The starting design was a 67-residue minibinder that laid a beta sheet across the helices and N-terminal loop of its target, a putative pterin-4-alpha-carbinolamine dehydratase.

Target sequence: MSHKLTGSARETALAGLPGWTDVPGRNAMTKSFKFADFNAAFGFMTRVALAAEKANHHPEWFNVYNRVEVILSTHDSGGVTDKDIALAQFMESVSGG

Starting design: VSDDDYEAVAVKITATIDGEEYIGYAVAYRHKGEPDYVWVDMDNVLFRNAKGKSVTLPVRAKLRVPR

The predicted pose of the binder on its target:
């Protein structure tokens, strides 16, 4: 079972994730990733997809050319959980940074 | 002990690597029966220094949190 993050725990976790912000009106977090070209964006999505499948936890996202828009939330928990933070951390580790 | 006996808390972790201070944030778990300790088990904690350089490191630790 994932653990929902609220209050200061949520704020502190997001402080460690540059560029991630709350989604207005929804218990979710979001970031827009921009890459040099489509191959870089698709490669990012492919690597994240493997991690998401292993974790059994998948992002809401879409891709247009070199841009990937990501929303993370845990539907069954009603909001952002430790699973969302972990997947965001993985996305940061592979985003070229 | 069940998952209901744990709470998720965030922790700030400071490390000094080659004279540079890096700060990372992780989700930790505190068991209600062991309130003085938190457990971190994350594969990809993002650490950043003041110059904007970053490194991703695994963190697995039991941390004593007095009071």
């Amino acid at each position: 079972m994932s653990h929902k993050l609220t209050g200061s725990a949520r704020e502190t976790a997001l402080a460690g994730l540059p560029g991630w912000t709350d989604v207005p009106g929804r218990n979710a977090m979001t970031k827009s990733f921009k890459f040099a070209d489509f191959n870089a964006a698709f490669g990012f999505m492919t690597r994240v997809a493997l991690a998401a499948e292993k974790a059994n936890h998948h992002p809401e996202w879409f891709n247009v050319y070199n841009r990937v828009e990501v929303i993370l939330s845990t539907h069954d928990s009603g909001g952002v959980t430790d699973k969302d933070i972990a997947l965001a951390q993985f996305m940061e580790s592979v985003s070229g940074g | 002990v069940s998952d209901d006996d744990y709470e998720a808390v965030a922790v700030k972790i400071t490390a000094t690597i080659d004279g540079e201070e890096y700060i990372g944030y992780a989700v930790a778990y505190r068991h209600k029966g062991e309130p003085d300790y938190v457990w971190v088990d994350m594969d990809n904690v993002l650490f950043r220094n003041a110059k904007g350089k970053s490194v991703t490191l695994p963190v697995r630790a039991k941390l004593r949190v007095p009071r």

At one end of the site, binder D3, A8 and Y29 gathered around the target's M1 and H3, with Y29 also hydrogen bonding to target D82. In the middle, binder A10 and Y25 covered the helical stretch from A9 to G16, and binder V27 sat against target L5, D82 and I85. Further along, binder M42, N44, L46, R48 and T56 spread over the helix bearing Q89 and the nearby P18 loop. All structures and effects on binding described here were computed, and none was measured experimentally.

## Variant 1: positions 8 and 54

The double mutation A8->L/S54->R was strongly disfavored by the calculation. Binder A8, on strand 1, had rested against target H3, while S54, on strand 5, only grazed target G97. The variant could not be placed reliably on the target. Leucine may have crowded the space beside H3, but the long, charged arginine arrived with it, so neither can be blamed separately.

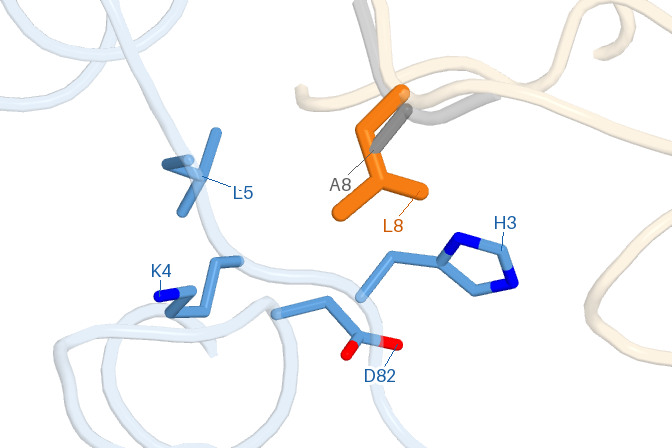
The A8->L site near target H3, K4, L5 and D82, with the old side chain in gray, the new one in orange and target residues in blue. Dashes in these pictures mark polar contacts in a single prediction; the text goes by what most predictions agree on, which may be fewer bonds.

## Variant 2: position 41

With D41->H, the modelled interface was essentially unchanged. This strand 3 position made no lasting contact with the target as either aspartate or histidine, which probably explains why removing its negative charge mattered so little. The starting design remained the running best.

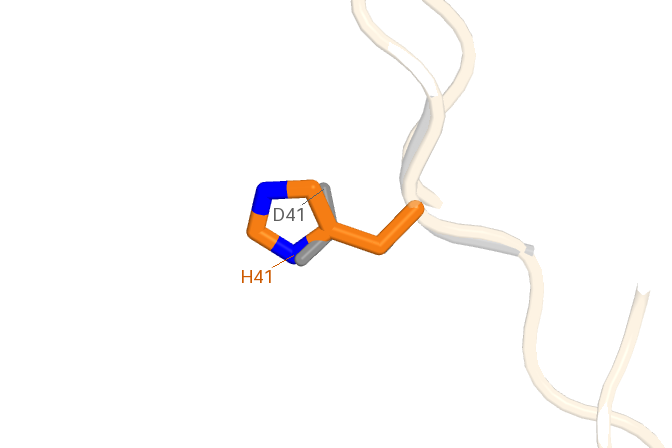
The D41->H site, with no target residue close enough to be drawn.

## Variant 3: position 46

L46->F gave a predicted loss. On strand 4, the leucine had lain against target P18 and the side chain of E92; with phenylalanine, the binding pose became uncertain. Both residues are hydrophobic, so shape is the likelier explanation, as a broad, rigid ring may not settle where a smaller aliphatic side chain does.

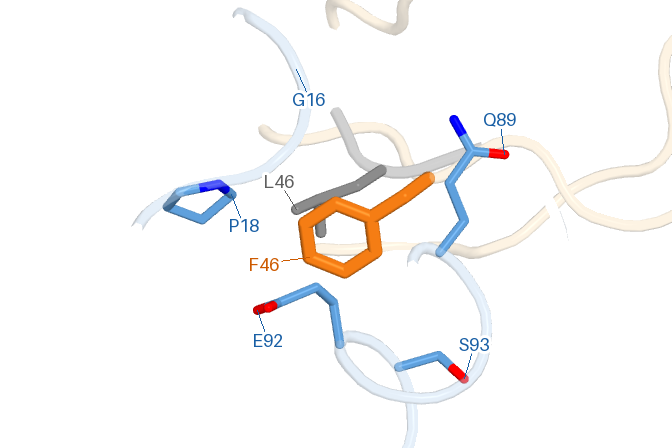
The L46->F site with target G16, P18, Q89, E92 and S93.

## Variant 4: positions 7 and 9

E7->A/V9->T improved the modelled interface, and the variant became the running best. Neither strand 1 position did much directly. Binder residue 7 had no persistent target contact before or after, and T9 brushed target L5 and A9 where the valine had brushed only A9. Elsewhere, binder L46 gained a backbone hydrogen bond to target Q89, and V27 lost its packing against target L5.

The sheet may have settled a little differently, but these contacts do not clearly explain the gain or divide the credit. Both mutations were carried forward.

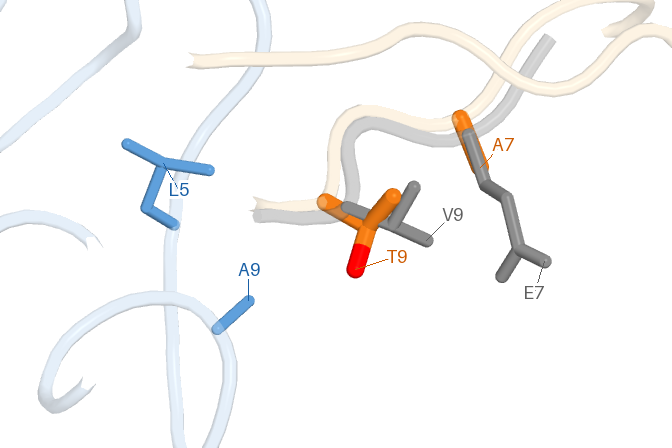
The E7->A/V9->T sites with target L5 and A9.

## Variant 5: positions 10 and 46

A10->P/L46->F was expected to be a much weaker binder than the running best. Binder A10 had nestled against target A9, T12 and A13, while L46 met P18 and E92 and bonded to Q89 through its backbone. No dependable arrangement of the complex emerged. Phenylalanine had already been disfavored in the starting design, but this pairing could not show how much the proline added.

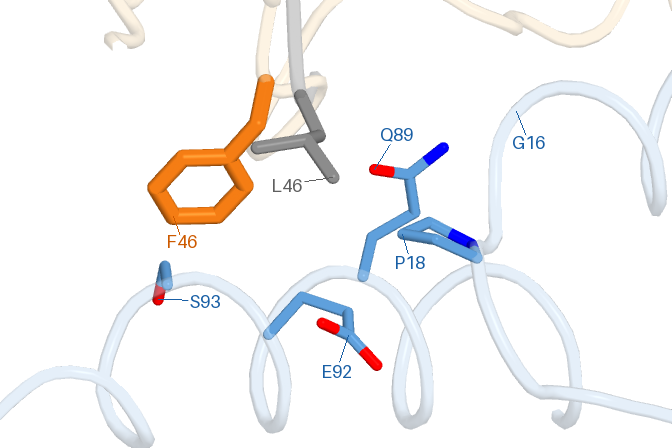
L46->F laid onto the earlier design's pose, with target G16, P18, Q89, E92 and S93.

## Variant 6: position 10

A10->P alone produced a large predicted loss. The alanine's close fit against target A9, T12 and A13 gave way to an ill-defined pose, so proline was damaging even without the phenylalanine. It lacks an amide hydrogen and restricts the backbone, and it probably distorted strand 1 just where a methyl group let the sheet approach the target helix.

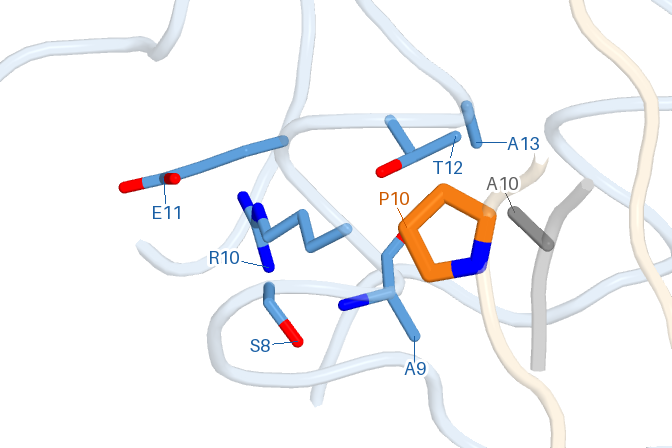
A10->P laid onto the earlier design's pose, with target S8, A9, R10, E11, T12 and A13.

## Variant 7: positions 6 and 39

Under Y6->E/W39->Y, the modelled interface deteriorated sharply. Binder Y6, on strand 1, had only skimmed target H3, and W39, on strand 3, had no regular contact with the target, yet the variant had no convincing docked position. Those sparse contacts do not account for the result. Either aromatic residue might have been supporting the binder's own fold.

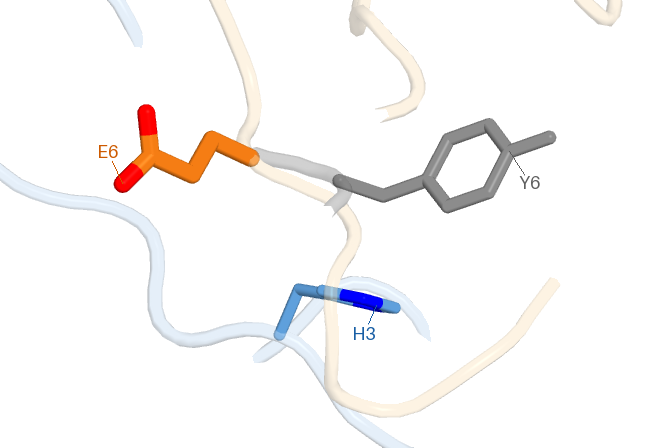
Y6->E laid onto the earlier design's pose, with target H3.

## Variant 8: position 29

The calculation strongly disfavored Y29->S. From strand 2, the tyrosine had packed against target H3 and D82 and hydrogen bonded to the aspartate; with serine, the complex was no longer well defined. Serine keeps a hydroxyl but holds it close to the backbone. The site therefore seems to need both the ring's surface and the reach it gives the polar group.

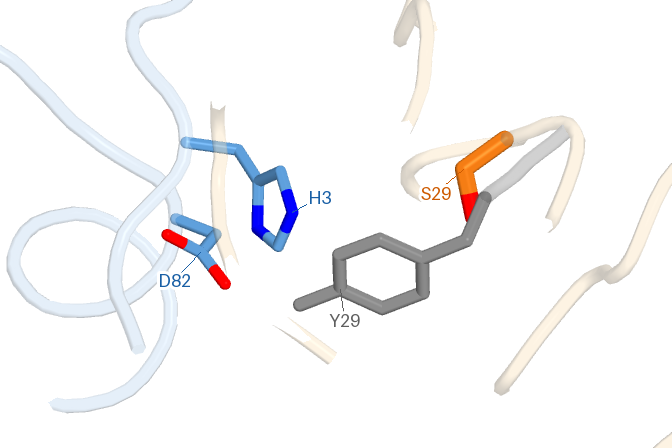
Y29->S laid onto the earlier design's pose, with target H3 and D82.

## Variant 9: positions 11 and 48

For V11->N/R48->M, the result was a large predicted loss. Binder V11 had been in slight contact with target T12, and R48, on strand 4, had leaned on P18. The variant found no secure placement. Asparagine suits a beta strand less well than valine, while methionine keeps a flexible chain but gives up arginine's charge. Either change could have been responsible.

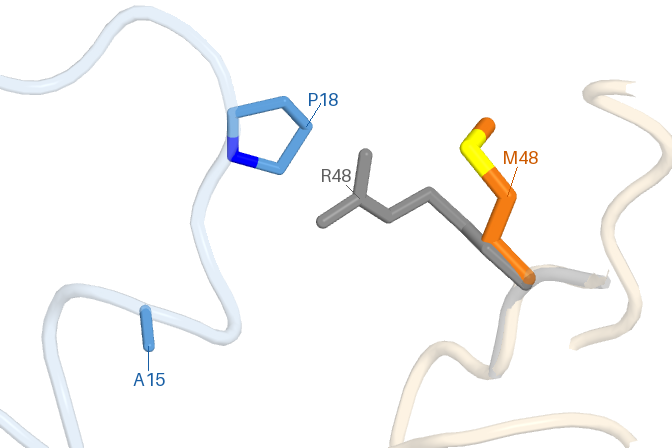
R48->M laid onto the earlier design's pose, with target A15 and P18.

## Variant 10: positions 3 and 8

D3->G/A8->T made the modelled interface far worse. Binder D3, in the N-terminal loop, had lain against target M1, and A8 against H3, but the variant's position on the target was unresolved. Glycine may have loosened the loop, or the branched threonine may have been too bulky. Both enlargements of A8 had now coincided with large predicted losses, which suggests limited room, although each came with another mutation.

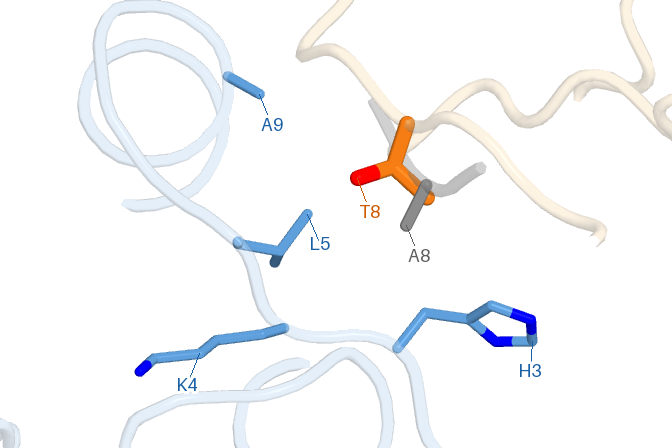
A8->T laid onto the earlier design's pose, with target H3, K4, L5 and A9.

## Variant 11: position 6

On its own, Y6->E was expected to be a far weaker binder. The tyrosine's light touch on target H3 was replaced by no trustworthy pose at all, showing that the earlier mutation at position 39 was not needed for such a loss. So slight a contact explains little. The ring may have organized this end of the binder, or another negative charge may have been unwelcome beside binder D3, D4 and D5.

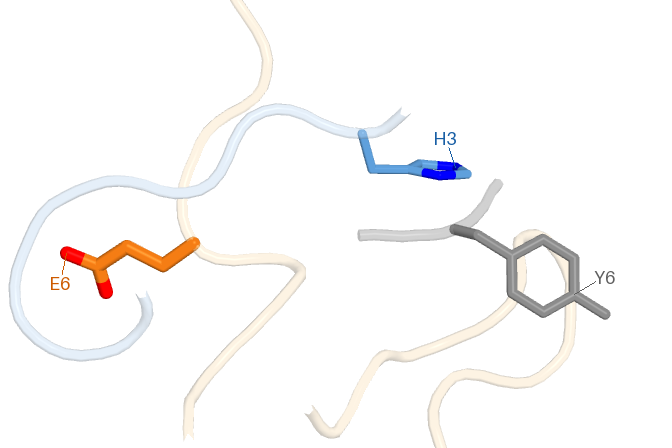
Y6->E laid onto the earlier design's pose, with target H3.

## Variant 12: position 27

V27->S brought a steep predicted loss. The valine, on strand 2, had packed against target D82 and I85, whereas the serine variant could not be docked with confidence. A smaller, polar side chain would leave the hydrophobic I85 poorly covered. Serine also favors strand geometry less, so both packing and the sheet may have suffered.

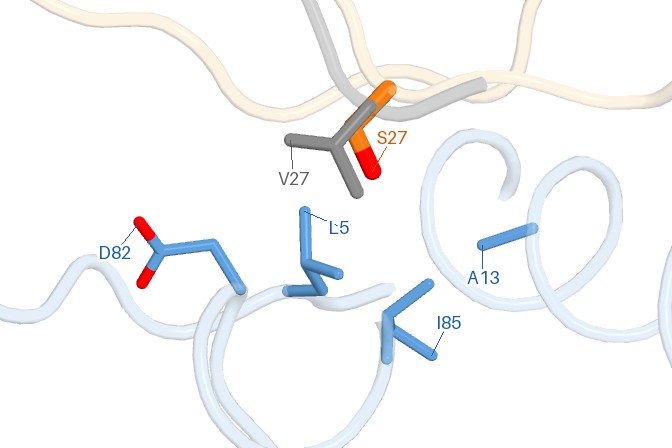
V27->S laid onto the earlier design's pose, with target L5, A13, D82 and I85.

## Variant 13: position 26

A26->T was strongly favored by the calculation and became the running best. The alanine, on strand 2, had made no consistent target contact, but threonine formed a hydrogen bond to target Q89. At the same time, the backbone hydrogen bonds from binder Y25 and L46 to Q89 disappeared.

The glutamine had thus changed partners, and the gain did not come from simply accumulating bonds. Threonine plausibly offered a better-placed polar partner, while its beta-branched side chain suited the strand. T26 was carried forward with A7 and T9.

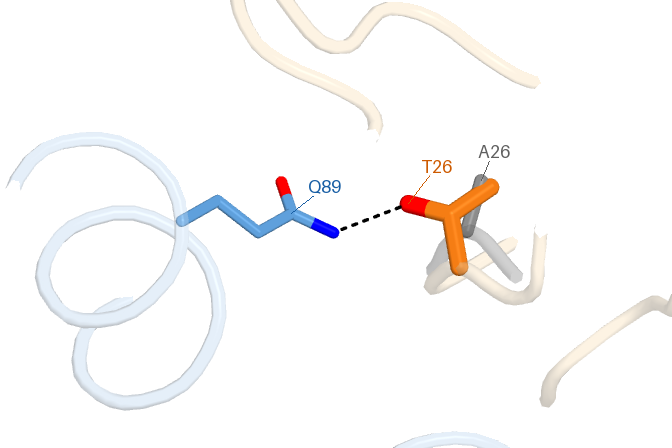
The A26->T site with target Q89.

## Variant 14: position 42

M42->A yielded a predicted gain. The methionine, on strand 3, had packed against target A86, whereas alanine gave up that contact and only grazed Q89. Lost packing does not itself explain an improvement. One possibility is that trimming a long, flexible side chain left more room around Q89, now engaged by binder T26. The variant became the running best.

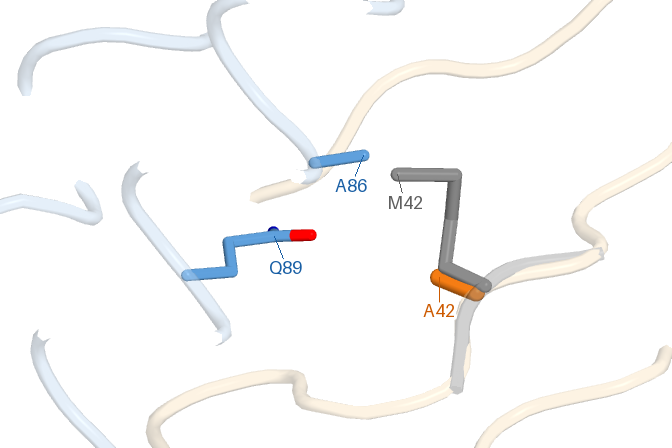
The M42->A site with target A86 and Q89.

## Variant 15: position 45

The calculation was largely indifferent to V45->T. Valine and threonine both made only glancing contact with target Q89 from strand 4, although binder A8 picked up packing against target L5. The similar shapes of the two side chains probably made the exchange easy, and the new hydroxyl found no target partner. The mutation was not kept.

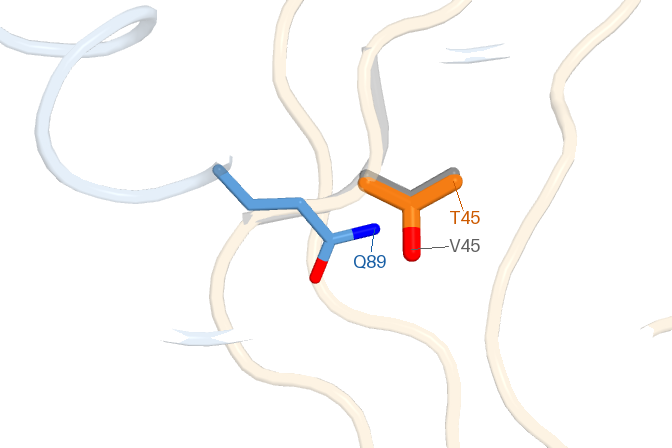
The V45->T site with target Q89.

## Variant 16: position 11

V11->I left predicted binding about where it was. Isoleucine, like valine, just brushed target T12, and a hydrogen bond from binder D3 to the backbone of target M1 reappeared without evident benefit. Keeping a hydrophobic, beta-branched residue presumably preserved strand 1. The running best retained valine.

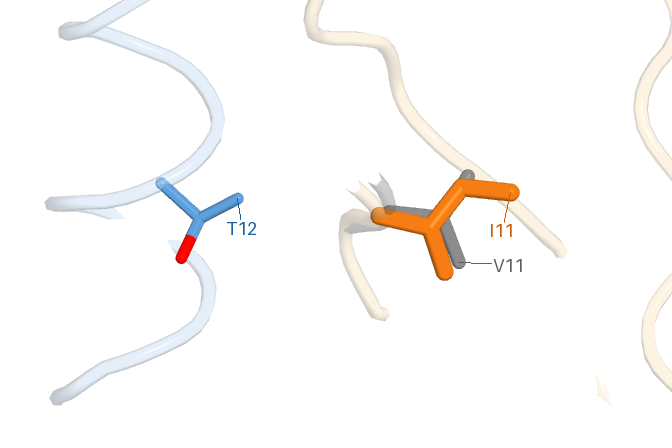
The V11->I site with target T12.

## The resulting design and the target's preferences

The best design overall was variant 14, carrying E7->A/V9->T/A26->T/M42->A. It had a confidently modelled interface and was expected to be a much stronger binder than the starting design.

Final design: VSDDDYAATAVKITATIDGEEYIGYTVAYRHKGEPDYVWVDADNVLFRNAKGKSVTLPVRAKLRVPR

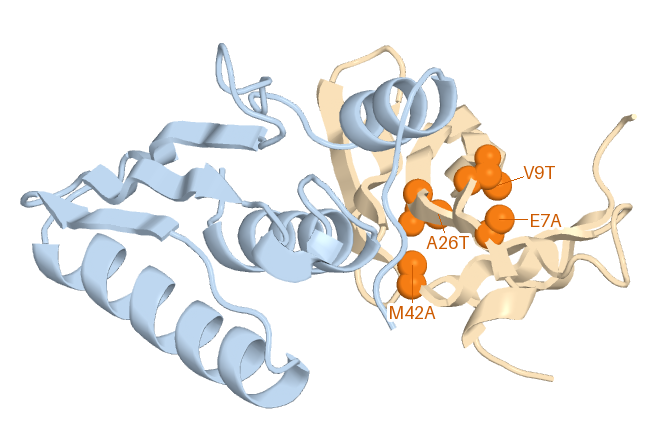
The whole final complex, with the target in pale blue, the binder in pale orange and side chains that differ from the start as orange spheres.

The predictions favored a sheet whose strand 2 carried much of the interface. Binder Y29 supplied a long, hydroxyl-bearing aromatic for target H3 and D82, V27 a branched hydrophobe for I85, and T26 a short hydrogen-bonding partner for Q89. Y25 covered target T12, A15 and G16, though it was never varied.

Around that strand, the calculations favored alanine at binder position 10 against the target helix, alanine over methionine at 42, and leucine over phenylalanine at 46 beside target P18. Tyrosine was preferred to glutamate at position 6, whose backbone bonded to target H3 in the final model. Binder D3 on target M1, A8 on H3, R48 on P18, and N44 on Q89, F90 and S93 completed the interface, although none was tested alone. The mutations tried at positions 41 and 45, and isoleucine at 11, were tolerated.

The predictions argued against proline at binder position 10, serine at 27 or 29, glutamate at 6 and phenylalanine at 46, and more tentatively against added bulk at 8. They favored close, modest packing along the helices, with a well-placed polar partner for the target's Q89.